# Nanobody variants against a PadR family transcriptional regulator

The binder covers a largely helical surface of a PadR family transcriptional regulator from Actinomycetes. Leucines, alanines and a tryptophan form a hydrophobic patch there, bordered by glutamates and aspartates.

Target sequence: MKRALLPYLVLRQLQEEPAHGYLILARLEQLGVHGVKSGTLYPLLRSMEENGEVTSHWQTADSGPARKVFQLSDQGIAAIELLTEWFSDLDFTEQDEERA

Starting nanobody sequence: QVQLVESGGGLVQAGGSLRLSCAASGFTDSLVVMAWFRRAPGKEREFVAAINVRRGRANYADSVKGRFTISRDHAKNTVSLQMNSLRPEDTAVYYCAAISPERVTGFFLLNFEYWGQGTRVTVSA

Numbering runs sequentially along each chain, not by an antibody scheme. At the start, the binder's CDR1 rests on target L82 and W86, while CDR2 faces the acidic target residues E81, E85 and D89. CDR3 spans the hydrophobic patch out to target P7, L11 and M48, and the framework lies against target D74, Q75 and A78.

All structures, and all judgments of whether a mutation helps, hurts or preserves binding, are computed rather than measured. Each design is compared with its parent sequence, the highest-ranked binder up to that point.

## Design 1: V33→A

Next to the starting sequence, the V33→A variant is predicted to bind the target better. This CDR1 position touches target L82 with either side chain, but the pose shifts. Binder R57 gains a salt bridge to target E85, and binder N111 a hydrogen bond to target N51. The smaller alanine may let the nanobody settle more favorably against the helix. This design becomes the parent sequence.

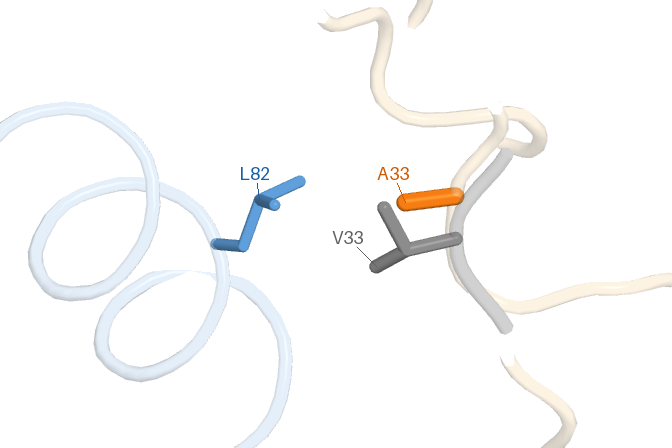
V33→A beside target L82, with the old side chain gray, the new one orange and target residues blue. Dashes in these pictures mark polar contacts in a single prediction; the text counts only contacts that most of the models share.

## Design 2: N59→D

N59→D leaves predicted binding about where it is. In CDR2, asparagine lies against target A78 and E81, whereas aspartate keeps only A78. A carboxylate may avoid the like-charged glutamate, but any cost is too small to show. The parent sequence keeps N59.

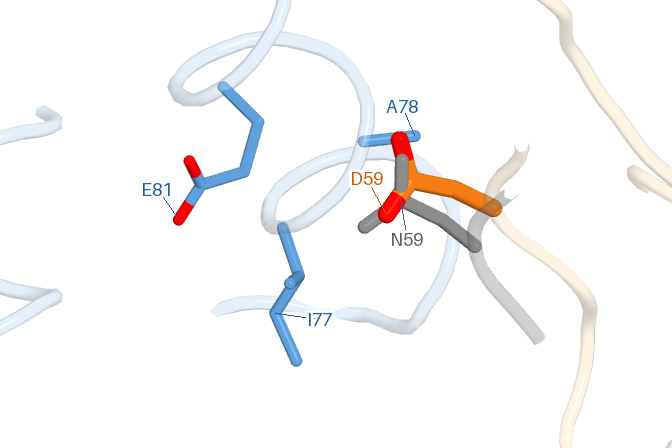
N59→D with target I77, A78 and E81.

## Design 3: L110→Y

Relative to the parent sequence, L110→Y is expected to bind about the same. The CDR3 leucine contacts target L83 and makes a backbone hydrogen bond to target N51, while tyrosine only grazes target N51 and E53. Meanwhile binder V32 reaches target L82 and binder R57 forms a salt bridge with target E81, which may compensate. The mutation is not carried forward.

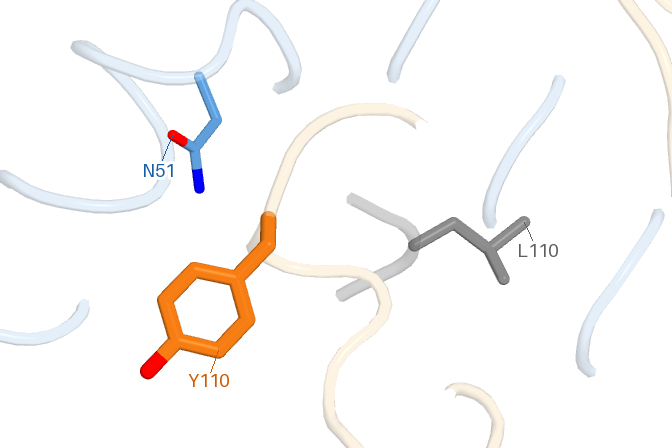
L110→Y near target N51, with the old binder laid onto the new pose.

## Design 4: P101→Y/F107→L/L110→R

With P101→Y/F107→L/L110→R in CDR3, the prediction is a poorer binder than the parent sequence. Y101 contacts target W86 as proline does, and L107, like phenylalanine, only brushes the target near P7. R110 makes backbone hydrogen bonds to target N51 and E53 but gives up leucine's contact with target L83, and binder N111 loses its bond to target N51. These losses may explain the drop, though no single mutation can be blamed. All three are set aside.

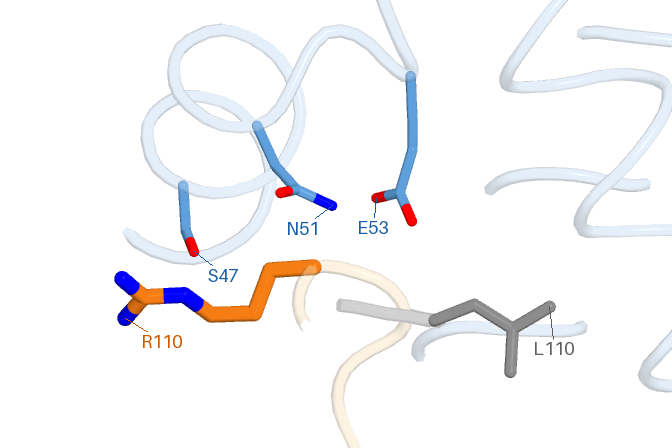
L110→R with target S47, N51 and E53, the old binder superposed on the new pose.

## Design 5: R57→S

Compared with the parent sequence, the R57→S variant binds better in the prediction. The CDR2 arginine lies along target E85 and forms a salt bridge with it, and serine replaces this with a hydrogen bond. An exposed salt bridge often yields little net energy, so a short hydroxyl side chain may satisfy the glutamate without the cost of ordering a long one. S57 joins A33 in the parent sequence.

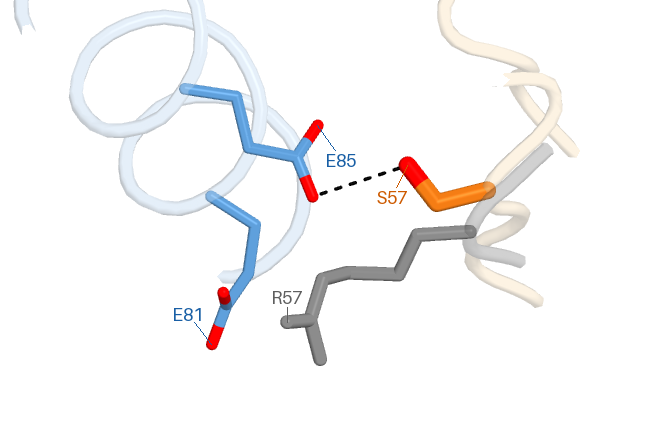
R57→S with target E81 and E85.

## Design 6: R55→K/V104→Y/L109→G

R55→K/V104→Y/L109→G greatly impairs predicted binding. K55 retains the salt bridge to target D89 but not arginine's contact with target E85, and Y104 stays on target W86 as valine does. L109 nestles against target P7 and L11, whereas glycine merely skims target E53 and L83. Lost hydrophobic contact and a looser CDR3 are plausible causes, but the mutations are not separated here. The parent sequence stands.

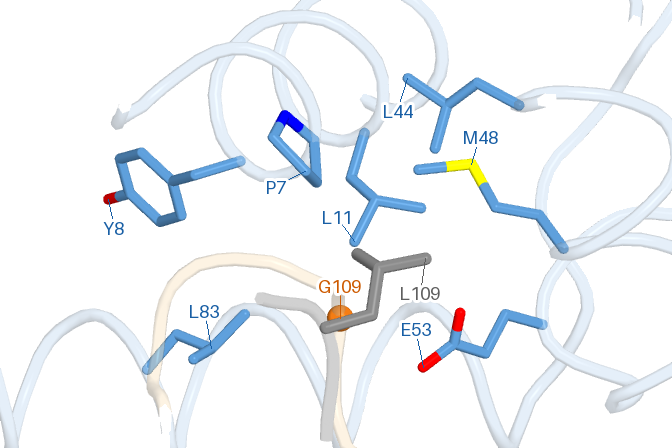
L109→G among target P7, L11, M48, E53 and L83.

## Design 7: A33→T

Relative to the parent sequence, A33→T is expected to bind worse. Threonine still touches target L82, but binder N52 loses its contact with that leucine, while binder F108 picks up target S47. Threonine is β-branched like the original valine, and both rank below alanine, suggesting that space here is tight. A33 stays.

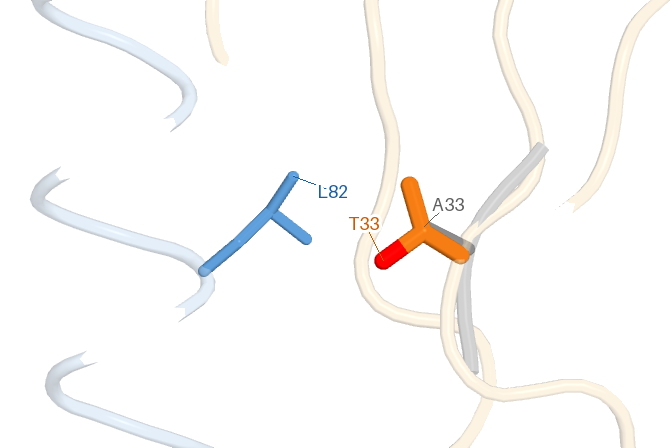
A33→T beside target L82.

## Design 8: L109→F

L109→F in the binder is computed to be on par with the parent sequence. Leucine contacts target P7 and L11, and phenylalanine keeps only P7. The ring may bury enough hydrophobic surface to make up the difference. L109 is retained.

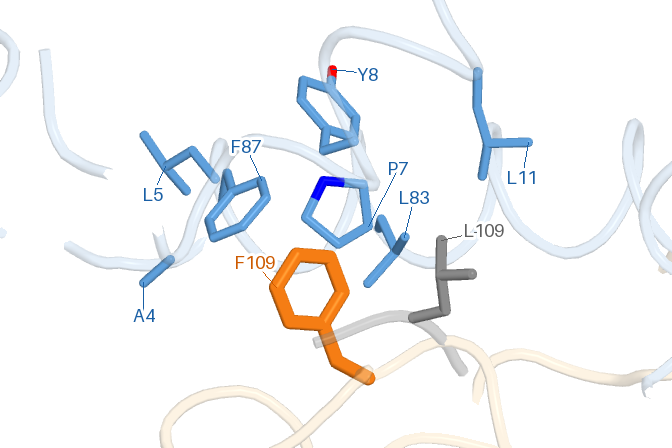
L109→F among target P7, Y8, L11, L83 and F87.

## Design 9: R55→S/N59→Q/L110→I

Next to the parent sequence, the R55→S/N59→Q/L110→I variant is predicted to bind worse. Q59 preserves the contacts with target A78 and E81. I110 preserves those with target A79, L82 and L83, adding a backbone hydrogen bond to target N51. S55 hydrogen-bonds to target E85 but lacks the salt bridge to target D89, and binder N52 moves from target L82 to E85. The missing charge pair is a reasonable suspect, though not isolated. None of the three is kept.

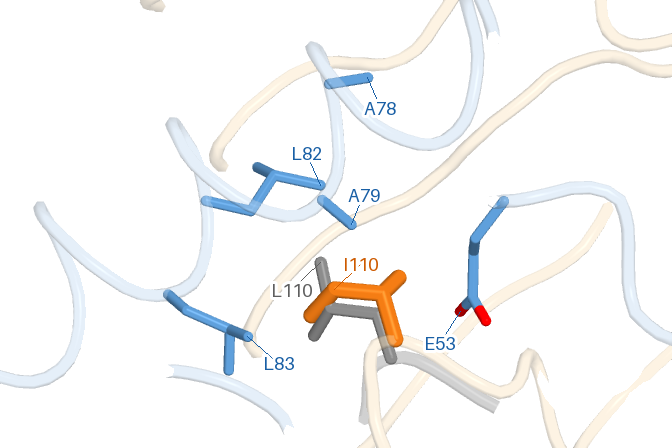
L110→I with target E53, A79, L82 and L83.

## Design 10: R55→W

R55→W weakens modelled binding to the target. Arginine runs along target E85 and pairs with target D89. Tryptophan leans on that aspartate and hydrogen-bonds to it, but a neutral indole seems a poor substitute for a positive charge at this acidic edge. R55 remains.

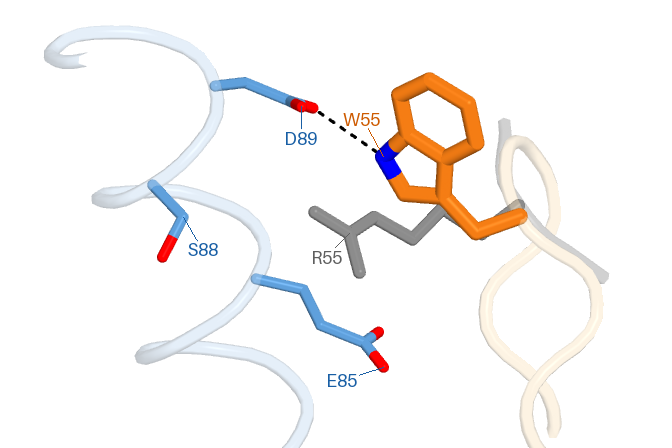
R55→W with target E85, S88 and D89.

## Design 11: F107→N

Against the parent sequence, F107→N is expected to bind about the same. Phenylalanine rests on target A4, while asparagine makes only glancing contact with target A4 and P7. Losing the ring without evident cost suggests that this CDR3 position is peripheral. The parent sequence is unchanged.

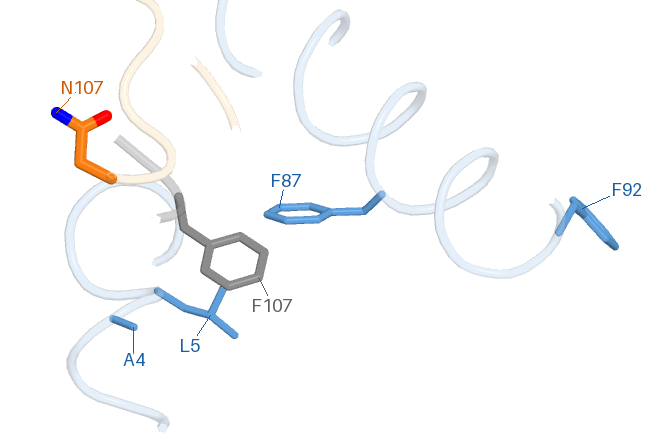
F107→N with target A4, L5, F87 and F92.

## Design 12: R55→Y

With R55→Y, the prediction is a poorer binder than the parent sequence. Tyrosine contacts target E85 and D89 and hydrogen-bonds to the latter, and binder N52 gains contact with target E85. As with tryptophan, however, the salt bridge is gone, which supports the inference that charge matters more here than added surface. The mutation is dropped.

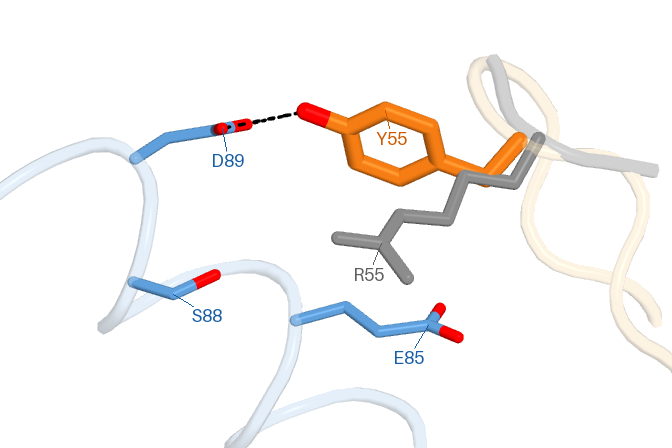
R55→Y with target E85, S88 and D89.

## Design 13: A33→Y

Beside the parent sequence, the A33→Y variant is computed to bind worse. Tyrosine keeps alanine's contact with target L82 and adds a hydrogen bond to its backbone, yet binder N52 again loses touch with that leucine. Valine, threonine and tyrosine all rank below alanine, consistent with bulk disturbing the surrounding fit. A33 is kept.

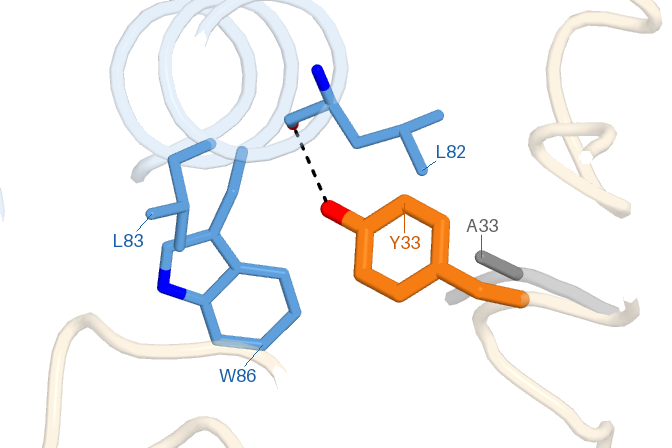
A33→Y with target L82, L83 and W86.

## Design 14: A50→Y

A50→Y does not appreciably move predicted binding. The CDR2 alanine hardly reaches target L82, whereas tyrosine lies against target Q75 and A78 and hydrogen-bonds to the glutamine. Binder D62 gains contact with target D74, but binder R54 loses a salt bridge to target D89. Gains and losses may cancel, and A50 stays.

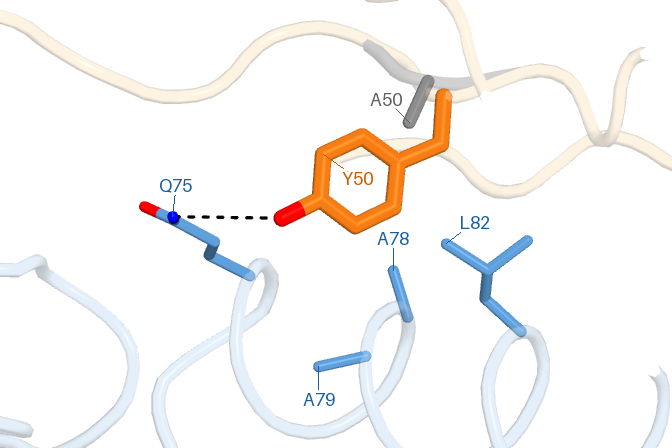
A50→Y with target Q75, A78, A79 and L82.

## Design 15: V32→Y/V104→P/L110→Y

Relative to the parent sequence, V32→Y/V104→P/L110→Y is expected to bind about equally well. V32 touches only target W86, while Y32 covers target L82 and W86 and hydrogen-bonds to their backbone. P104 loses valine's hold on target W86, and Y110 leaves target A79, L82 and L83 for P7 and L44. The pose shifts, with binder N52 trading target L82 for E85. A gain in CDR1 may be offset in CDR3. The set is not adopted.

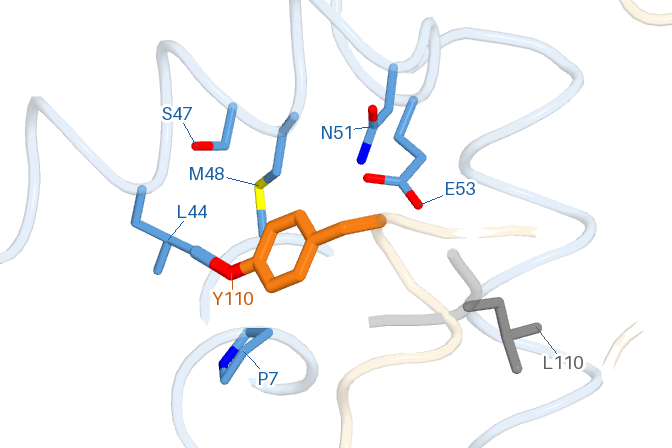
L110→Y with target P7, L44, M48 and N51, the old binder laid onto the new pose.

## Design 16: N59→Y/F108→S/L110→R

N59→Y/F108→S/L110→R gives a poorer predicted binder than the parent sequence. Y59 adds contact with target L82 and a hydrogen bond to target E85. Binder position 108 has little contact before or after. R110 abandons target A79, L82 and L83 for N51 and E53, forming a salt bridge with the glutamate. Binder L109 moves from target P7 to A79 and L82, and binder D62 gains contact with target D74. This CDR3 rearrangement may outweigh the additions, though individual effects are unresolved. The parent sequence stands.

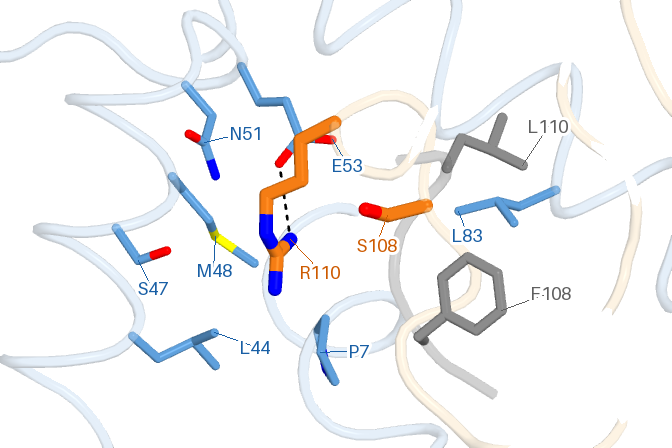
L110→R and F108→S with target P7, N51, E53 and L83, the old binder superposed on the new pose.

## Design 17: V32→Y/N59→Y/P101→Y

Next to the parent sequence, the V32→Y/N59→Y/P101→Y variant is predicted to bind better. Y32 extends from target W86 to L82 and hydrogen-bonds to the backbone of both. Y59 keeps target A78 and E81, adds L82 and E85, and hydrogen-bonds to E85. Y101 reaches target W86, where the parent's proline has no lasting contact.

Binder D62 gains contact with target D74, while binder N52 loses target L82 and binder R54 its salt bridge to target D89. Tyrosine plausibly suits this helix because its ring covers hydrophobic surface while its hydroxyl can find polar partners. All three mutations enter the parent sequence.

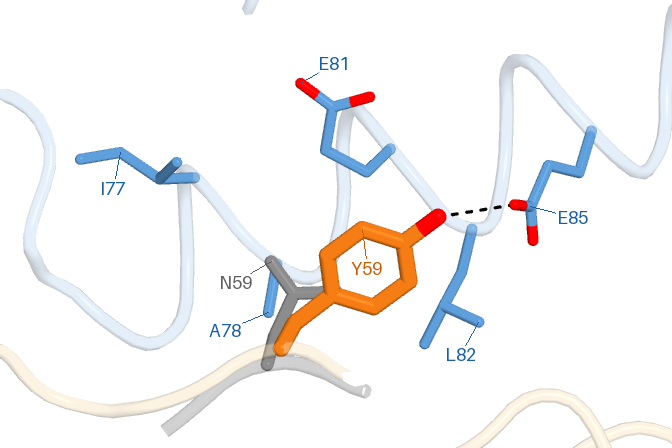
N59→Y with target A78, E81, L82 and E85.

## Design 18: Y32→V

Y32→V is worth a look, because this single reversal impairs predicted binding. Valine still touches target W86, but loses the contact with target L82 and the hydrogen bonds to the target backbone. Y32 therefore appears to contribute in its own right in this background, while the separate shares of binder Y59 and Y101 remain unknown. Y32 is retained.

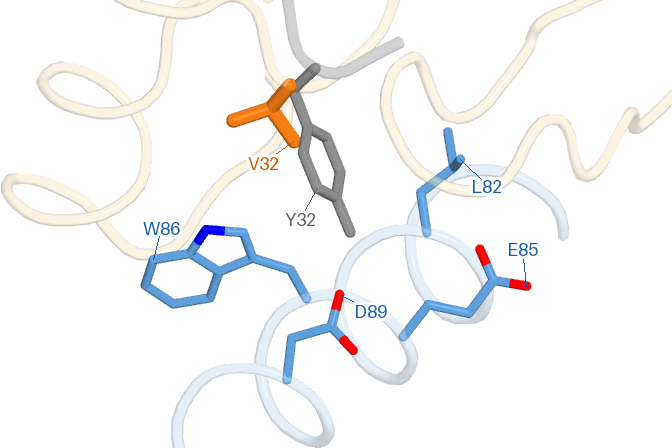
Y32→V with target L82, E85, W86 and D89.

## The combined design: V32→Y/V33→A/R57→S/N59→Y/P101→Y

Design 17 ranks highest overall and is predicted to bind far better than the start, with moderate confidence in its modelled interface.

Final sequence: QVQLVESGGGLVQAGGSLRLSCAASGFTDSLYAMAWFRRAPGKEREFVAAINVRRGSAYYADSVKGRFTISRDHAKNTVSLQMNSLRPEDTAVYYCAAISYERVTGFFLLNFEYWGQGTRVTVSA

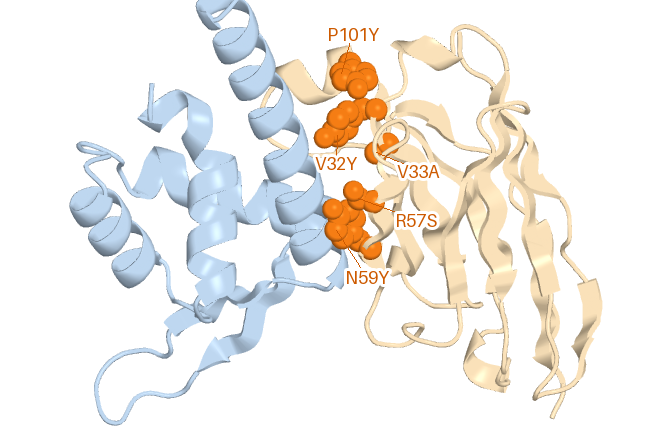
The final complex, with the target pale blue, the binder pale orange and side chains that differ from the start as orange spheres.

## What this target wants from a binder

The predictions favor close coverage of the helix carrying target L82 and W86. That means tyrosine at binder position 32 beside a small alanine at 33, where valine, threonine and tyrosine all fare worse. Tyrosines at binder positions 59 and 101 are favored in combination with Y32, although each also appears in a poorer design. Framework F37 and F47 lie against target Q75 but are not varied.

Along the acidic edge, the predictions favor arginine at binder position 55, paired with target D89, over neutral aromatics. Positive charge does not help everywhere: facing target E85, binder position 57 does better with serine than with arginine.

In CDR3, the favored design keeps hydrophobic side chains at 109 and 110, the latter against target A79, L82 and L83. Phenylalanine at 109, tyrosine at 110 and asparagine at 107 are each tolerated without predicted gain. Glycine at 109 and arginine at 110 are best avoided, with the caution that both are seen only alongside other mutations.